Designing a minibinder against a YCII-related domain-containing protein from Bacteroidota

The chemical problem at this site is a surface that is mostly polar. Its helices and loops present acidic side chains, several asparagines, lysines and a histidine, with only a little leucine among them. Such groups are comfortable in water, so a binder that covers them has to offer something in exchange.

The target sequence is: MFIIDLIYKVSAEEVDTFLEAHKKYLQENYDNGNFNVSGRKNPRIGGIILAKGNNRELIDHLISSDPFKINNIAAYQVTEFIPTKFAKEFSFFIS

The starting binder, 74 residues long, is: DEIERLARIIREILRRASELSEAQRSTAEAIATFMEEKSDSLSESDREFLREVARRIIARLAPKAKGVGPLLSN

The two are predicted to dock like this:
Amino acid sequence: MFIIDLIYKVSAEEVDTFLEAHKKYLQENYDNGNFNVSGRKNPRIGGIILAKGNNRELIDHLISSDPFKINNIAAYQVTEFIPTKFAKEFSFFIS
Amino acid sequence: DEIERLARIIREILRRASELSEAQRSTAEAIATFMEEKSDSLSESDREFLREVARRIIARLAPKAKGVGPLLSN
């Protein structure tokens, strides 16, 4: 699994300009099974996406389609982790 | 190869569909491009994951593409 860490490079007003396009991109990737969950950081300096799969090149390719990436809204840091422990209700996120 | 077949179906949907959102089109294009360019370098677990992603794209988008039904038959 991957943690995709977004750090905003621009003002909140500029982030908001692309926010609806970004949300639609996220929704497509929830529906496709690429992303499990995402959320805004508190404070609002960026966001986090929790992604499925084991292929980093695929993750980088998916990021290239994000309106926030295309429009230089955010910088991206990607960390892979191996889920070894989880609540049993979340087992379908891991498999 | 199932990866190649699924990529071809996605490309045909993209060609024939008239009412895809930008998010739908760009995501489907990204997946098809990745499948075409990287298929030889994928592990079997990565191939299985990507097949499922592609099947979900096809299931959601194929109804919006005229004449794709025959390509989806087993």
């Amino acid at each position: 699994m991957f943690i995709i860490d977004l750090i905003y490079k621009v003002s909140a007003e500029e982030v908001d300009t692309f926010l609806e396009a970004h949300k639609k991109y996220l929704q497509e990737n929830y529906d496709n099974g690429n992303f499990n969950v995402s959320g805004r950081k508190n404070p609002r300096i960026g966001g986090i996406i929790l992604a499925k799969g084991n292929n980093r090149e695929l993750i980088d390719h998916l990021i290239s389609s994000d309106p926030f990436k295309i429009n230089n809204i955010a910088a991206y840091q990607v960390t892979e982790f191996i889920p070894t422990k989880f609540a049993k209700e979340f087992s379908f996120f891991i498999s | 190869d199932e990866i190649e077949r699924l990529a071809r179906i996605i490309r045909e949907i993209l060609r024939r569909a008239s009412e895809l959102s930008e998010a739908q089109r760009s995501t489907a294009e990204a997946i098809a491009t990745f499948m075409e360019e990287k298929s030889d370098s994928l592990s079997e677990s990565d191939r299985e994951f990507l097949r499922e992603v592609a099947r979900r794209i096809i299931a959601r988008l194929a109804p919006k593409a005229k004449g794709v039904g025959p390509l989806l038959s087993n």

All structures and binding changes here are a computational model's predictions, and none was observed in an experiment. The binder meets the target with its second and third helices. Each variant carries one edit and is compared with the parent sequence, meaning the best design up to that point.

With lysine in place of the binder's Arg60, on helix 3, computed binding goes up. Arginine forms salt bridges with the target's Glu28 and Asp31, and lysine keeps both. Its more compact charged tip may fit this acidic pair better, though the contacts do not really explain the gain. Lys60 is carried forward.

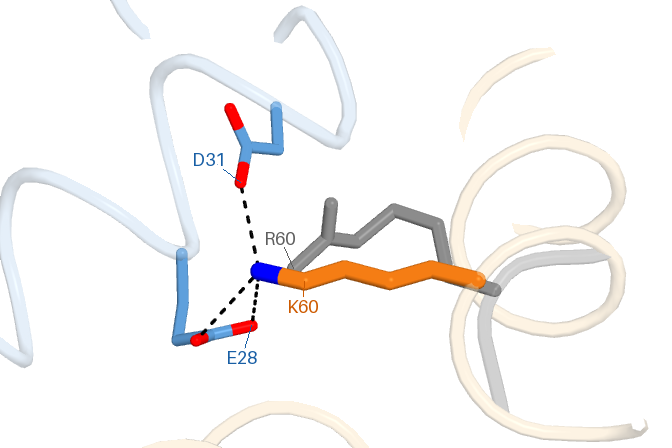
Lysine in place of Arg60 beside the target's Glu28 and Asp31, with the old side chain gray, the new one orange and target residues blue. In every panel, a dashed line is a polar contact in that particular model; the text follows the consensus of the predictions, so the two can differ.

Tyrosine in place of the binder's Lys60 scores far below the parent sequence. The model no longer settles on a reliable complex, so there are no new contacts to read. A neutral ring cannot form the salt bridges to the target's Glu28 and Asp31, which is the likely cause.

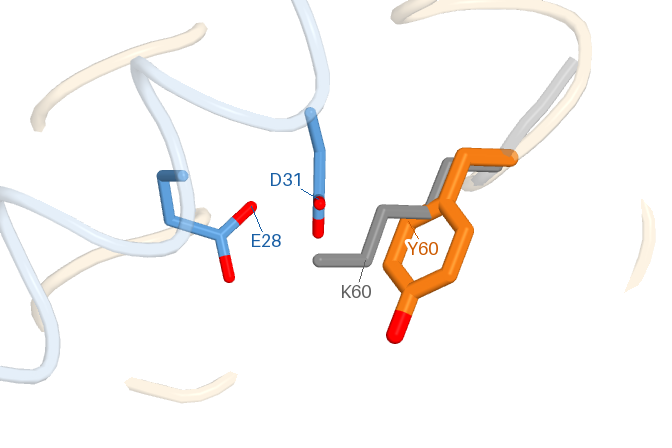
Tyrosine in place of Lys60, overlaid on the parent's pose, with the target's Glu28 and Asp31.

Methionine in place of the binder's Phe34, on helix 2, is predicted to be very harmful. Phenylalanine rests against the target's Glu57, Leu58 and His61, while the variant has no trustworthy docked position. Methionine is also hydrophobic, but a flexible chain probably cannot stand in for a broad, rigid ring.

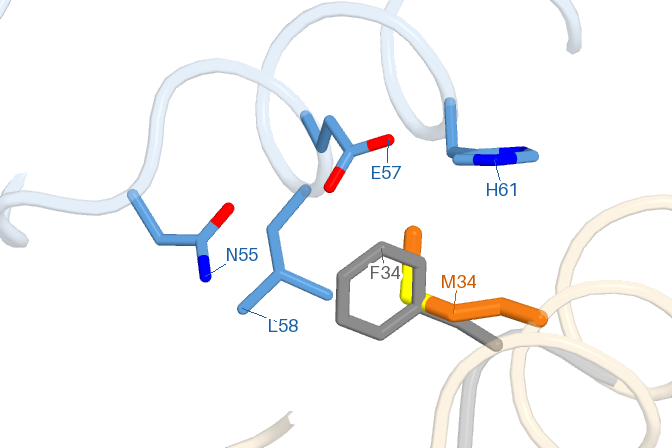
Methionine in place of Phe34, with the target's Asn55, Glu57, Leu58 and His61.

Asparagine in place of the binder's Phe49, on helix 3, sends computed binding sharply down. The ring lies against the target's Lys52, Gly53 and Leu58, and without it the binder's placement becomes uncertain. Glycine leaves the target's backbone open to a flat partner, and a small polar amide presumably covers too little of this patch.

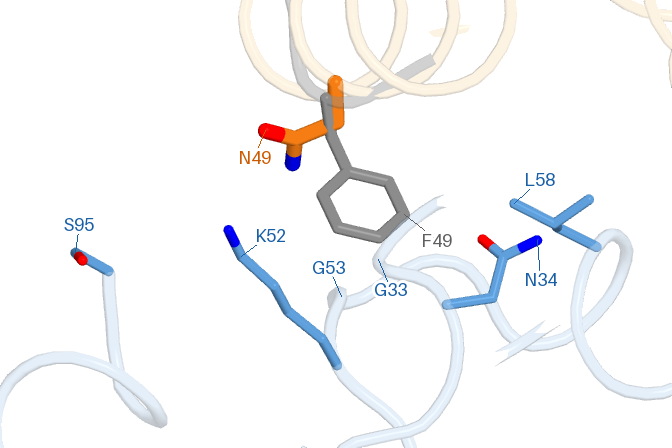
Asparagine in place of Phe49, with the target's Gly33, Asn34, Lys52, Gly53, Leu58 and Ser95.

Tyrosine in place of the binder's Phe49 scores above the parent sequence. It keeps the packing against the target's Lys52, Gly53 and Leu58 and adds a hydrogen bond to the target's Asn34. Polarity seems welcome here when it comes as a hydroxyl on an intact ring. Tyr49 joins Lys60 in the parent sequence.

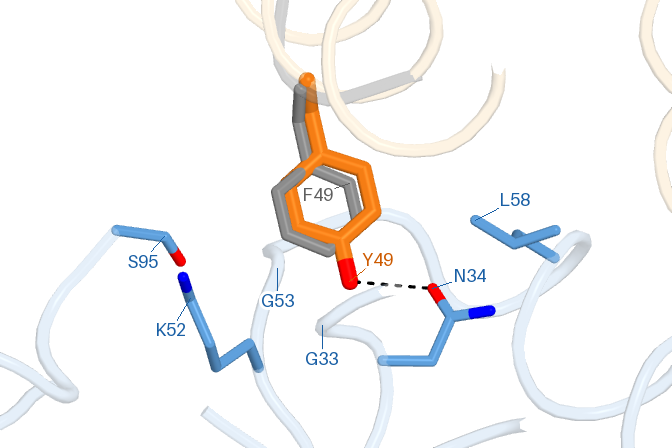
Tyrosine in place of Phe49, with the target's Gly33, Asn34, Lys52, Gly53, Leu58 and Ser95.

Alanine in place of the binder's Thr27, on helix 2, is predicted to do a great deal of harm. Threonine packs against the target's Glu28, and the alanine variant yields no dependable complex. Alanine generally suits a helix, so the more plausible trouble is that a lone methyl group offers too little reach and no polar group.

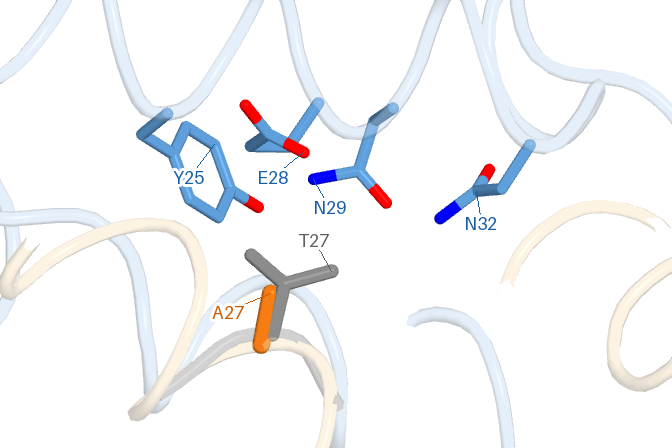
Alanine in place of Thr27, overlaid on the parent's pose, with the target's Tyr25, Glu28, Asn29 and Asn32.

With glutamine in place of the binder's Lys60, computed binding falls a long way. Glutamine still lies against the target's Asp31 and hydrogen bonds to its backbone, but the salt bridges to Glu28 and Asp31 are gone. A neutral hydrogen bond appears to be a poor substitute for positive charge next to these carboxylates.

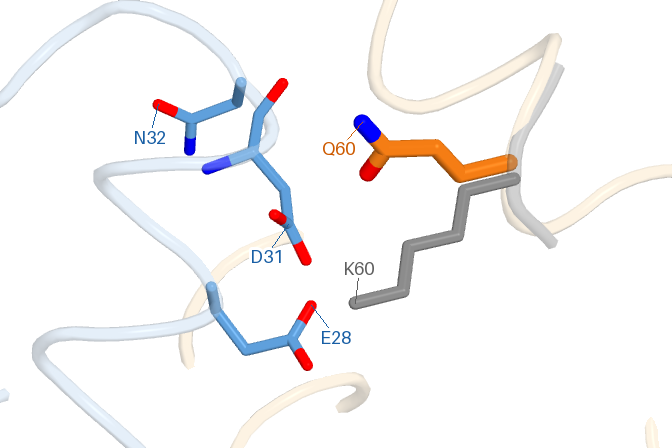
Glutamine in place of Lys60, with the target's Glu28, Asp31 and Asn32.

Lysine in place of the binder's Phe34 scores well below the parent sequence. One could imagine it pairing with the target's Glu57, but the model finds no convincing arrangement. Giving up the ring's packing on the target's Leu58 and His61 probably costs more than a charge could recover.

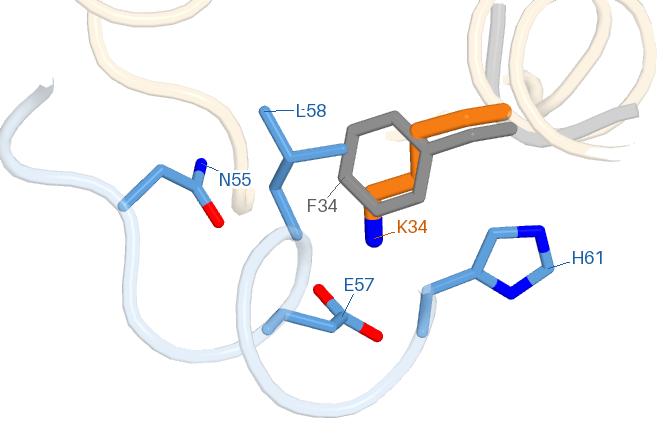
Lysine in place of Phe34, overlaid on the parent's pose, with the target's Asn55, Glu57, Leu58 and His61.

Isoleucine in place of the binder's Val53, on helix 3, is predicted to be harmful. Valine touches the target's Asn32 and Asn34, and isoleucine keeps those contacts while also reaching Gly33. The extra carbon may crowd this polar turn, a reminder that touching more of the target need not improve a design.

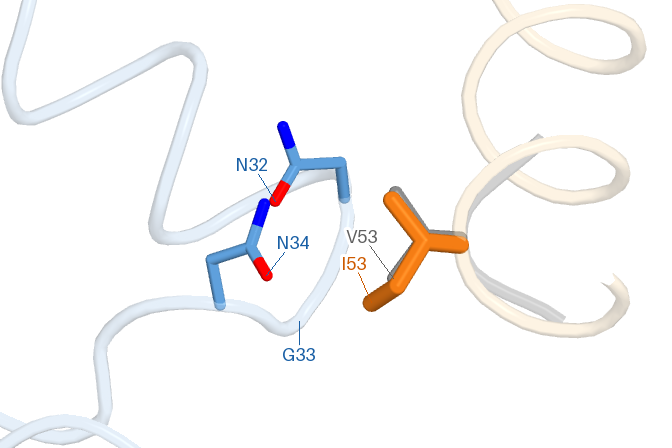
Isoleucine in place of Val53, with the target's Asn32, Gly33 and Asn34.

Valine in place of the binder's Phe34 brings a steep drop in computed binding. The packing on the target's Glu57, Leu58 and His61 gives way to a complex the model cannot place with confidence. Valine is likely too short to span the surface the ring covers.

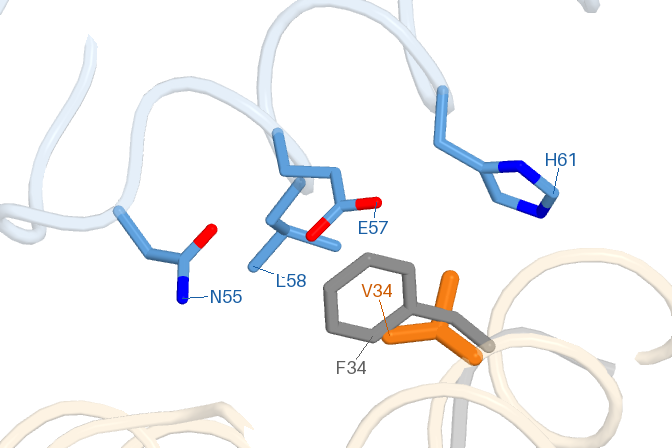
Valine in place of Phe34, overlaid on the parent's pose, with the target's Asn55, Glu57, Leu58 and His61.

Asparagine in place of the binder's Thr27 is predicted to be helpful. It still packs against the target's Glu28 and now hydrogen bonds to the target's Asn29 and Asn32. An amide can both donate and accept, which suits neighbors that are themselves amides. Taken with the alanine result, this suggests the position needs enough size to reach the target and benefits from well-placed polar groups. Asn27 is carried forward.

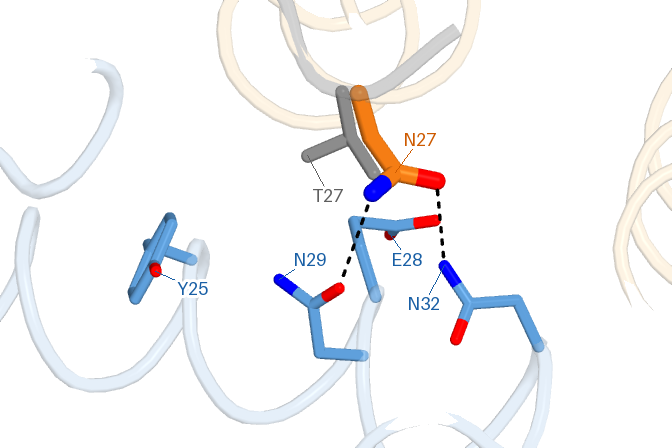
Asparagine in place of Thr27, with the target's Tyr25, Glu28, Asn29 and Asn32.

Tyrosine in place of the binder's Lys60, now in a parent sequence containing Asn27 and Tyr49, again scores far below it. No reliable complex emerges. The hydrogen bonds added elsewhere do not seem to make up for losing the salt bridges to the target's Glu28 and Asp31.

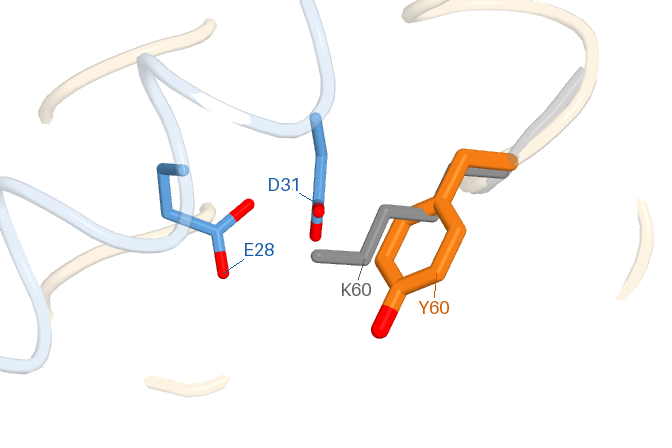
Tyrosine in place of Lys60, laid onto the updated parent's pose, with the target's Glu28 and Asp31.

Glycine in place of the binder's Ser45, on helix 3, leaves computed binding about where it was. Serine only grazes the target's Asn54, and glycine makes no lasting contact, so there is apparently little to lose. The parent sequence keeps its serine.

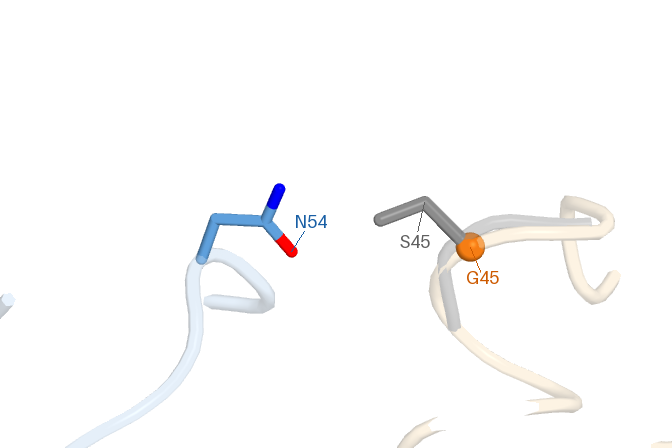
Glycine in place of Ser45, with the target's Asn54.

Leucine in place of the binder's Lys38, on helix 2, is predicted to be severely harmful. Lysine forms a salt bridge with the target's Glu57, and with leucine the docking is no longer dependable. A hydrocarbon side chain has nothing to offer that carboxylate, which probably explains the loss.

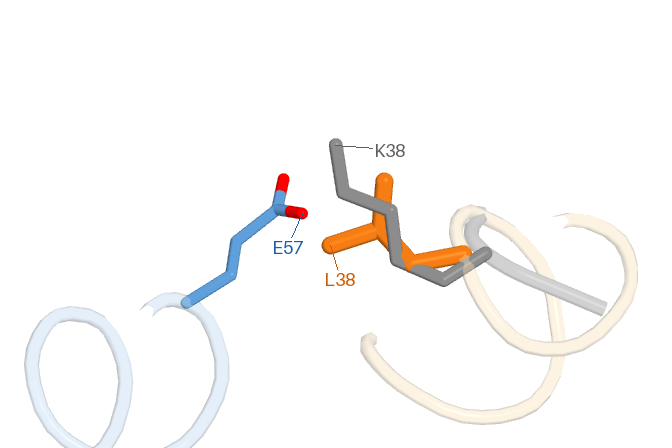
Leucine in place of Lys38, with the target's Glu57.

With proline in place of the binder's Ala30, on helix 2, computed binding goes down heavily. Alanine's backbone hydrogen bonds to the target's His61, whereas proline only brushes His61 and Ser65. The binder's Ile31 gains a contact with the target's Leu62, but that does not compensate. Proline lacks the backbone NH that a helix relies on, so it may distort this stretch.

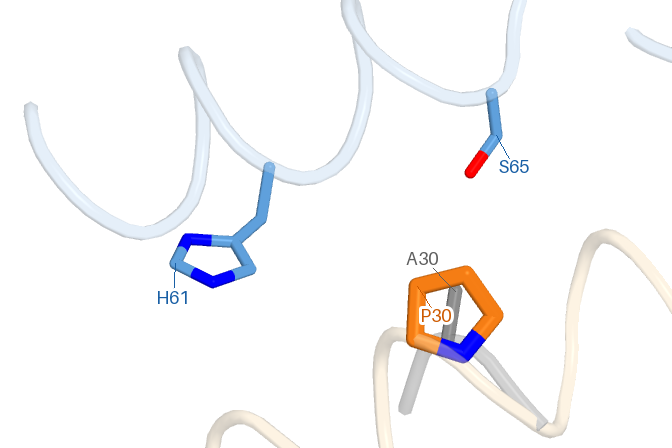
Proline in place of Ala30, with the target's His61 and Ser65.

Isoleucine in place of the binder's Phe34 scores far below the parent sequence. The model again fails to settle on a complex. Isoleucine is larger than valine but still lacks a flat face for the target's Glu57, Leu58 and His61, so hydrophobicity alone appears insufficient.

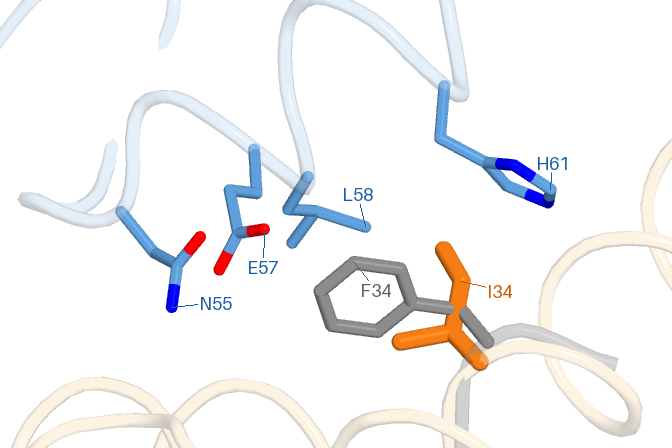
Isoleucine in place of Phe34, overlaid on the parent's pose, with the target's Asn55, Glu57, Leu58 and His61.

The best design overall has lysine in place of Arg60, tyrosine in place of Phe49 and asparagine in place of Thr27. It scores far above the starting binder, and the model is confident in its interface.

Its sequence is: DEIERLARIIREILRRASELSEAQRSNAEAIATFMEEKSDSLSESDREYLREVARRIIAKLAPKAKGVGPLLSN

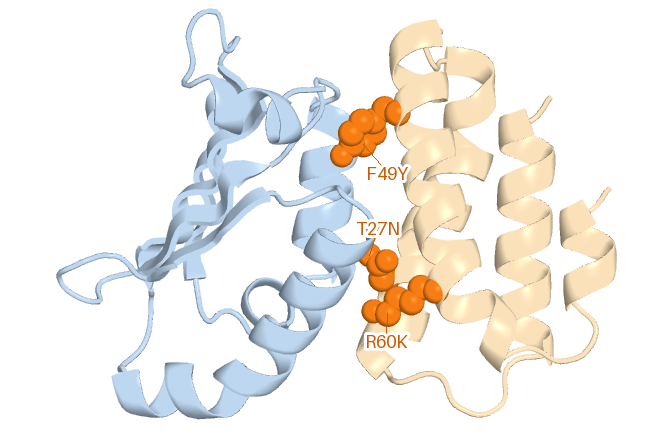
The whole final complex, with the target pale blue, the binder pale orange and the side chains that differ from the start as orange spheres.

For this target, the predictions favor aromatic rings flanking the target's Leu58, supported by matched charges and hydrogen bonds. The binder's position 34 wants phenylalanine against the target's Glu57, Leu58 and His61. Position 49 does best with tyrosine, which covers the target's Lys52 and Gly53 and reaches its Asn34. Lysine suits position 60, facing the target's Glu28 and Asp31, and position 38, facing its Glu57. Asparagine at position 27 complements the target's Asn29 and Asn32. The binder's Ala23, Gln24, Asp46, Leu50, Arg56 and Ile57 also make contact, but are untested.

The predictions argue against replacing either ring with a nonaromatic side chain, removing either positive charge, trimming position 27 to alanine, putting proline at position 30 or enlarging Val53 to isoleucine. The binder's position 45, at the edge of the interface, tolerates glycine with no predicted gain.